User: The target is a bacterial transcriptional regulator of the HxlR family.

Its sequence: MDVREEPAGLLQAPPDVNARNCPSRVILEHVTSRWGVLVLAALIDGTLRFSELRRTVGGVSEKMLAQTLQTLERDGFVHREAHPVIPPRVEYSLTPLGKEAADQVWALARWTEDRTGQVIAARRTYDEARA

My starting minibinder, 94 residues long: GPTEEERERAKKELELIFSEIMLDALEDVIKENKGKISPEEALKKVKERVLEGAIEDFKDKLSKEDVVEVLDKLIEDLKIYFKDLEEYYKKKAQ

Predicted starting complex, target first:
């Protein structure tokens, strides 16, 4: 095998989030998912335990939070550390790559907060035109 | 309805997810009581805190009785940590 024969789908074409099978699209879906966005944002300020994350991310169930954390850990955005103490203390934090993703998500979240009034007004105009 | 295999898989999932959650809850219960709480009382409070959520999260795959059975097993596992946590938080309250 030579280096020009790298696995198909990994390096043969430029990343394209509009292509259904592109790995970049899967990653985009993870970081922009409802709970993915909120978990990444909650970890910007530091390390949290599971229970602290659940309280910060309002409305998430334990199961959904666990699944979201596993996905983000598998993607390399979240670091899960079981401290070697007795009893074990498990904490979640952002990796350097996760910090980069969280900053993008945070910017988007702040943009939505800043533009909520404009969006609500547009929705009212749309709804009134169809009443 | 869920097959026996789906049911057993759901029990394993509950165990994995809630083992961490219940350890966090035990730490919180002991801290809130400044390390001055009996094992029986502490573990009862832990179960009370997590039971409703566990039932709701797994209602499609597990009966309430299944959930209680798994949580009771986890309660027995938590007993091994109680003394260390109690002493830690008793010191912090002083």

What is the target site like?

Advisor: It combines a hydrophobic loop, Pro84 to Pro88, with nearby helices and strands. Its side chains include nonpolar Phe50 and Val90 and charged Arg49, Glu62, Lys63 and Arg89. Every structure and binding verdict here comes from computation rather than measurement.

User: Is the binder's Asp57→Ile variant worse at binding than the starting design?

Advisor: Yes, it is predicted to be worse. This helix 2 mutation removes a charge, but neither version has a reliable placement on the target, so contacts cannot explain it.

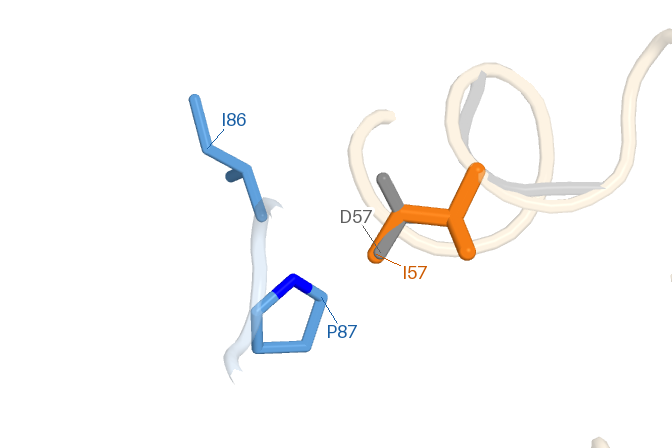
Asp57→Ile near target Ile86 and Pro87, with the old binder overlaid on the new pose (old side chain gray, new orange, target residues blue). These views use one predicted model apiece and draw its polar contacts as dashes; the text goes by what most predictions agree on, which may be fewer bonds.

User: I'm thinking about Ile21→Lys for the binder. Worth it?

Advisor: Probably not; binding is predicted to fall. A hydrophobic residue in helix 1 becomes charged, but both poses are too uncertain to interpret.

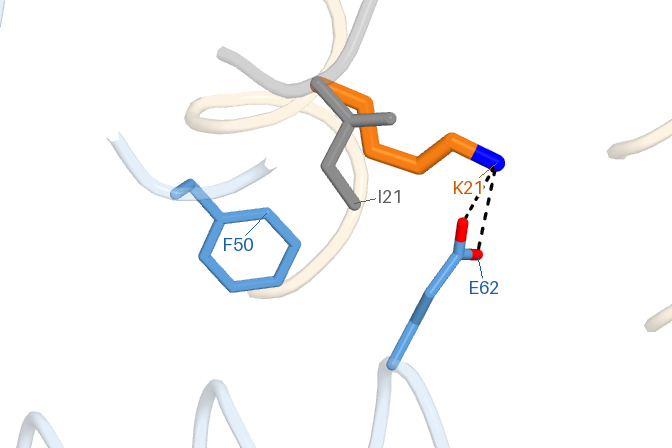
Ile21→Lys beside target Phe50 and Glu62.

User: Briefly, how does Asp24→Met change binding?

Advisor: It erodes predicted binding. Helix 1 loses a carboxylate, with no dependable contacts to compare before or after.

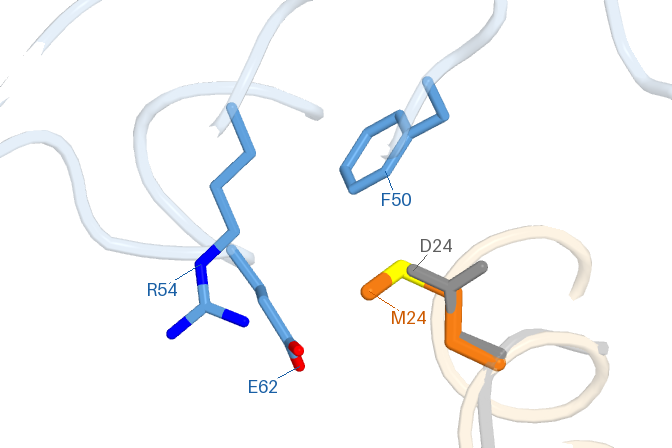
Asp24→Met near target Phe50, Arg54 and Glu62, with the old binder superimposed.

User: Is the Glu20→Gln variant a worse binder?

Advisor: No, it is predicted to be equivalent. Neutralizing this helix 1 side chain leaves the placement unresolved, and Glu20 stays.

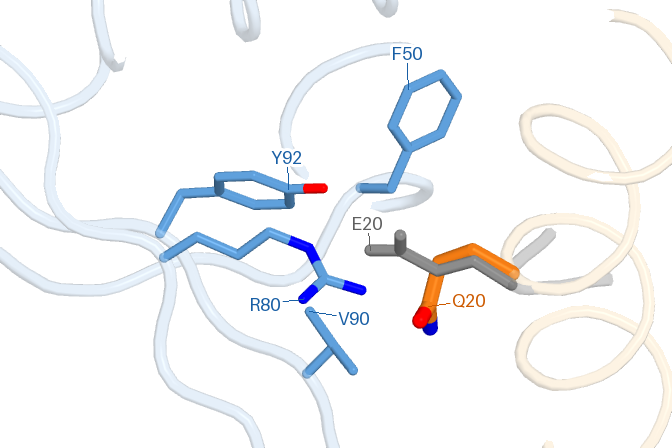
Glu20→Gln among target Phe50, Arg80, Val90 and Tyr92.

User: Would Asp57→Pro be worthwhile?

Advisor: Probably not; weaker binding is expected. Proline may disturb helix 2, though without a trustworthy pose that is conjecture.

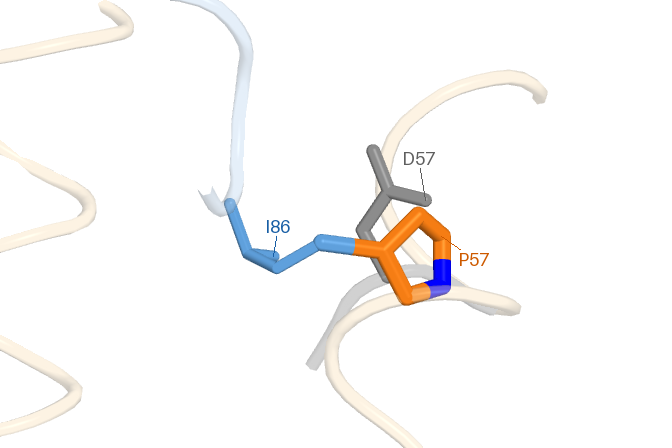
Asp57→Pro near target Ile86, with the old binder overlaid.

User: What does Ile17→Arg do to binding?

Advisor: It lowers computed binding. Neither version of this helix 1 position has reliable contacts to explain why. The starting sequence remains the best design so far.

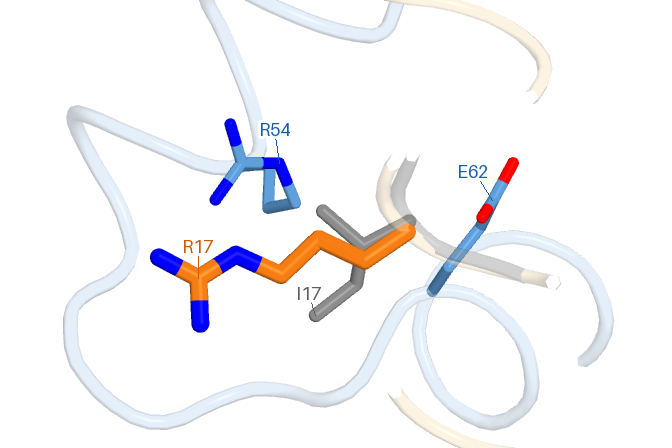
Ile17→Arg near target Arg54 and Glu62, with the old binder superimposed.

User: Is the Leu16→Asp variant worse than the best design so far?

Advisor: No, it is predicted to bind better, and the mutation carries forward. The binder now has a credible pose, yet its Asp16, in helix 1, makes no consistent target contact. The benefit may be indirect.

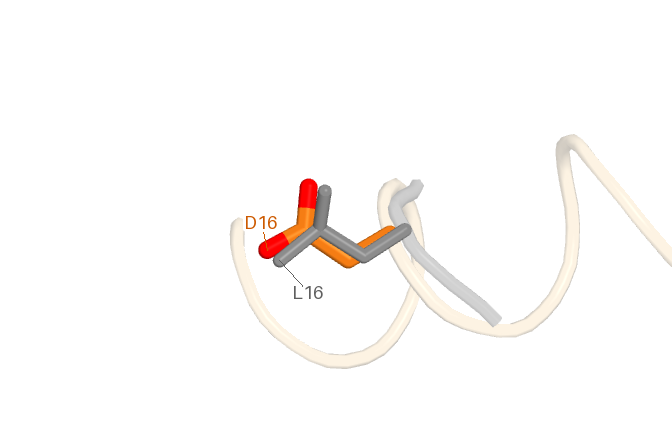
Leu16→Asp, with no target residue close enough to draw.

User: I'm considering Glu27→Lys. Worth it?

Advisor: Probably not; binding is predicted to fall sharply. In helix 1, the binder's Glu27 forms salt bridges with target Arg49 and Arg89. With lysine the pose becomes uncertain, plausibly because repulsion replaces that attraction.

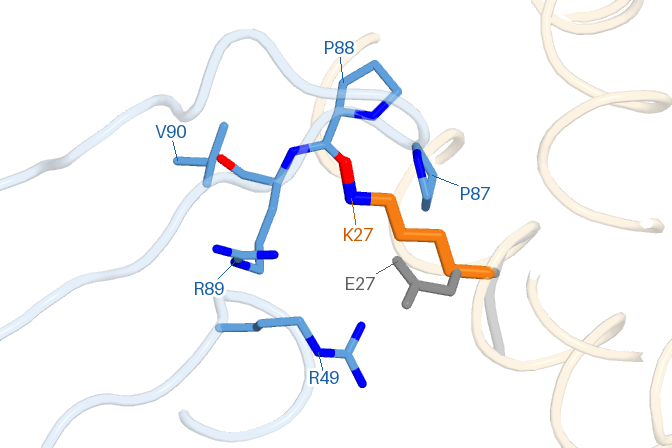
Glu27→Lys near target Arg49, Pro87 and Arg89.

User: Explain how Glu27→Tyr changes binding.

Advisor: It boosts predicted binding and is kept. The salt bridges give way to tyrosine packing against target Arg49, Pro87 and Arg89. An aromatic ring can lie against both arginine and proline, which may repay the lost charge pairing.

Elsewhere, binder Asp24 gains contact with target Phe50, and binder Ile30 with target Pro87. Binder Glu20 loses its packing against target Val90 and its hydrogen bond to target Tyr92, while binder Leu85 leaves target Pro87.

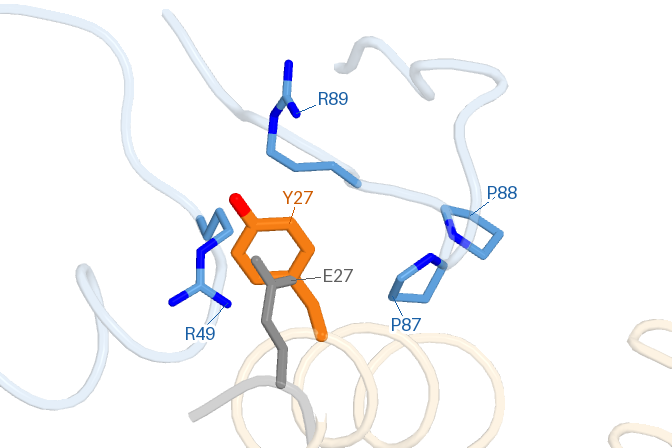
Glu27→Tyr beside target Arg49, Pro87, Pro88 and Arg89.

User: Does the Asp24→Tyr variant bind worse than the best design so far?

Advisor: Yes, far worse in the predictions. Binder Asp24 rests against target Arg49 and Phe50, forms a salt bridge with that arginine, and hydrogen-bonds to the side chain and backbone of target Ser51. Tyrosine keeps the Phe50 contact and reaches target Val90 and Tyr92, but gives up that polar network, the likely cause of the drop. Binder Ile17 also loses contact with target Ala66.

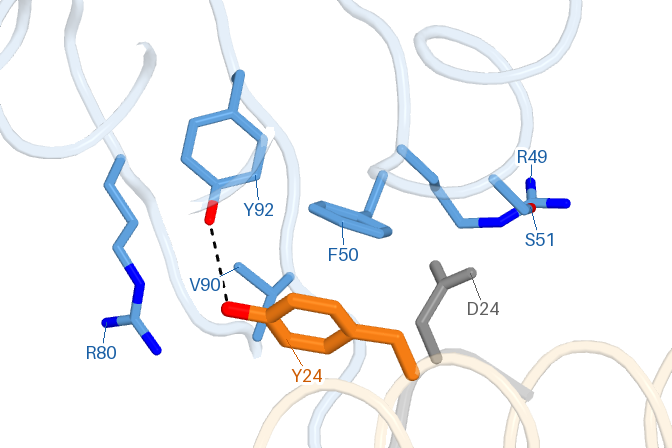
Asp24→Tyr among target Arg49, Phe50, Ser51, Val90 and Tyr92.

User: Is Tyr27→Ser worth making?

Advisor: Probably not; a large loss of binding is predicted. Serine still touches target Pro87 but loses Arg49 and Arg89. It seems to offer those arginines neither tyrosine's broad surface nor glutamate's charge.

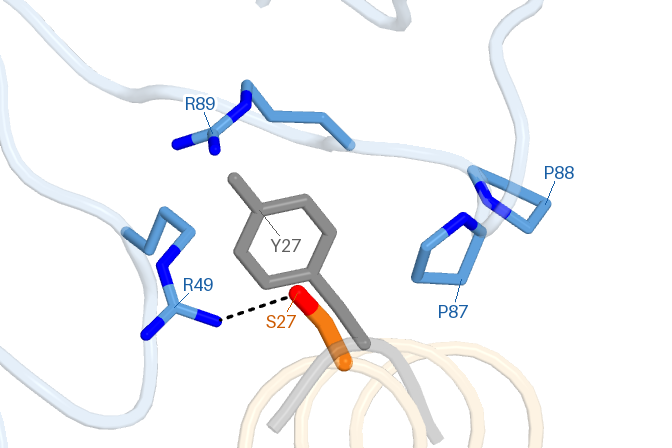
Tyr27→Ser near target Arg49, Pro87, Pro88 and Arg89.

User: How does Asp24→Leu affect binding?

Advisor: It severely erodes modelled binding, and the pose becomes unreliable. Leucine is close to aspartate in size but cannot form its polar bonds to target Arg49 and Ser51, suggesting that this position needs the carboxylate.

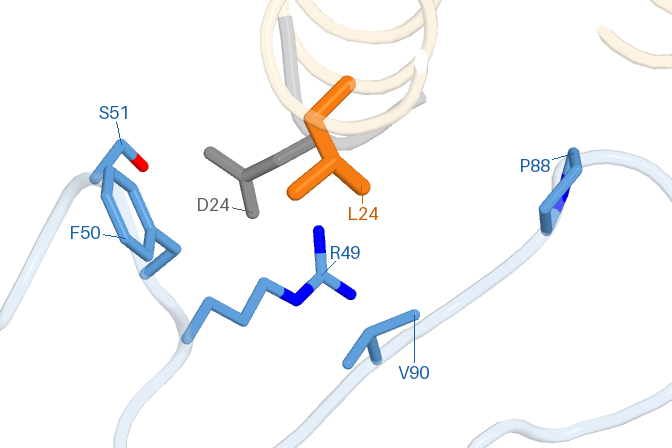
Asp24→Leu near target Arg49, Phe50 and Ser51.

User: Is the binder's Leu85→Pro variant worse than the best design so far?

Advisor: No, it is predicted to bind far better, and the proline is kept. In helix 4, leucine only grazes target Ile86, whereas proline nestles against target Pro84, Val85 and Ile86. Its compact, rigid ring may let the binder sit closer to this loop. Binder Asp24 also gains a hydrogen bond to the backbone of target Phe50, and binder Leu26 and Lys31 now meet target Pro88 and Pro87, respectively.

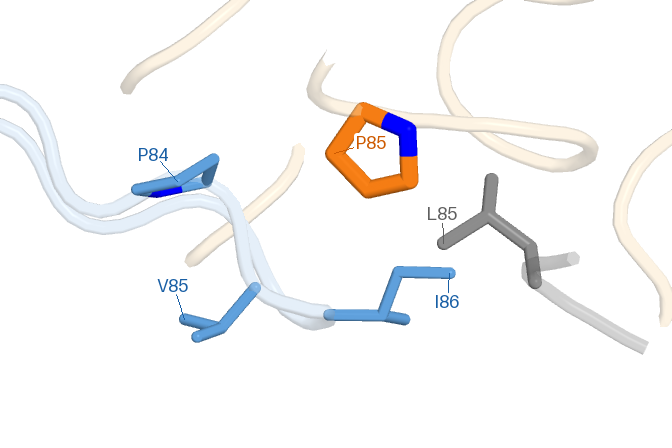
Leu85→Pro beside target Pro84, Val85 and Ile86, with the old binder overlaid.

User: How about Phe58→Trp? Worth it?

Advisor: Not for binding; little change is expected. Either ring on helix 2 lies against target Lys63, so the larger one apparently adds nothing useful. Binder Phe58 stays.

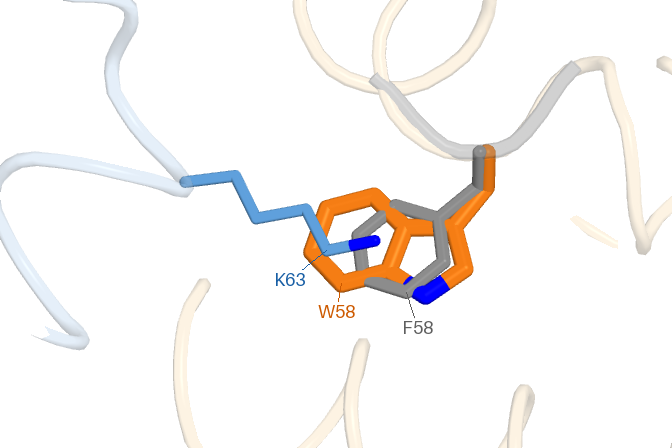
Phe58→Trp beside target Lys63.

User: How does Phe82→Leu change binding?

Advisor: It leaves predicted binding about as it is and is not kept. Both helix 3 side chains merely brush target Ile86, suggesting a peripheral position. Binder Asp24 gains packing against target Ser51, without evident benefit.

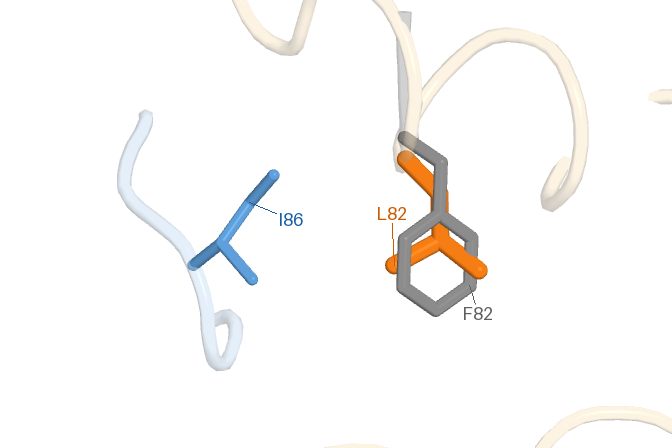
Phe82→Leu near target Ile86.

User: Is the Pro85→Met variant a worse binder?

Advisor: Yes, it is predicted to be much worse. Methionine contacts target Ile86 but loses Pro84 and Val85. Binder Leu26 shifts from target Pro88 to Pro87, binder Ile17 leaves target Gln67, and binder Asp24 loses its hydrogen bond to target Phe50. As with leucine, a longer, flexible side chain seems to fit this loop less well than proline.

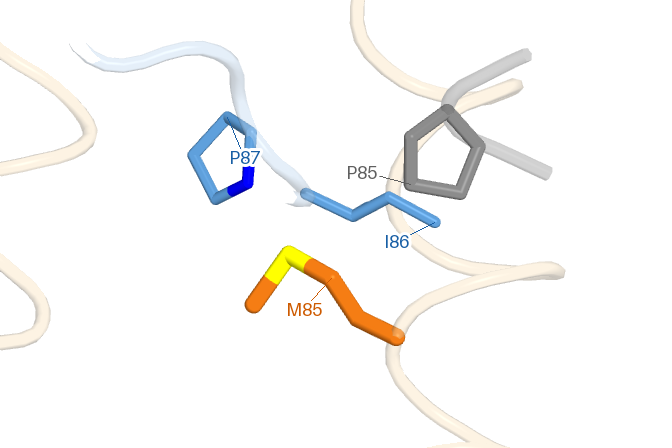
Pro85→Met near target Ile86 and Pro87, with the old binder superimposed.

User: Would Lys31→Asn pay off?

Advisor: Not for binding, which is expected to stay about level, so lysine remains. From helix 1, lysine leans on target Pro87, while asparagine scarcely reaches it. Binder Pro85 also loses target Val85, so neither contact appears essential.

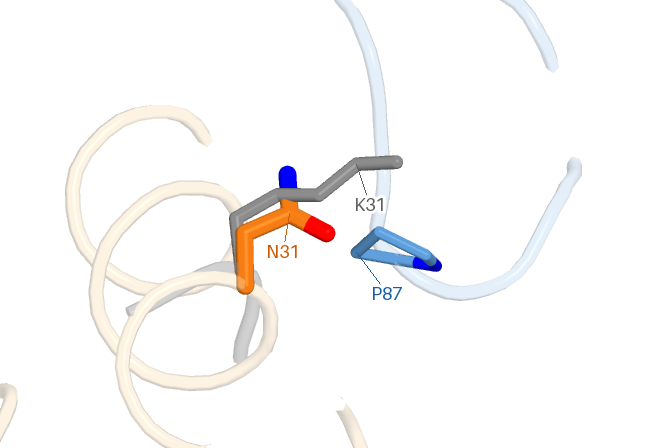
Lys31→Asn beside target Pro87.

User: Which design ranks best overall?

Advisor: The one combining Leu16→Asp, Glu27→Tyr and Leu85→Pro. It is predicted to bind far better than the start, with a confidently modelled interface.

Its sequence: GPTEEERERAKKELEDIFSEIMLDALYDVIKENKGKISPEEALKKVKERVLEGAIEDFKDKLSKEDVVEVLDKLIEDLKIYFKDPEEYYKKKAQ

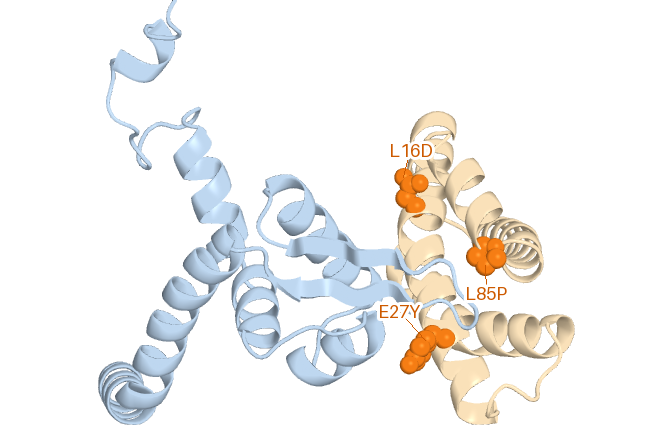
The final complex, with the target pale blue, the binder pale orange and side chains that differ from the start as orange spheres.

User: What does this target want from a binder?

Advisor: The predictions favor aspartate at binder position 24, bonding to target Arg49 and Ser51; tyrosine at 27, spanning target Arg49, Pro87 and Arg89; and proline at 85, fitting the target's hydrophobic loop. They also prefer aspartate to leucine at 16, for reasons the contacts leave open. Binder Ile17 and Ile21 supply packing in the final model, against target Ala66 and Phe50 among others.

The predictions argue against hydrophobic or aromatic replacements at 24, lysine or serine at 27, and longer, flexible side chains at 85. Positive charges at 17 or 21 and isoleucine or proline at 57 also fare worse, though that evidence comes from uncertain poses. Positions 20, 58, 82 and 31 each tolerate the one mutation tried, with no predicted gain.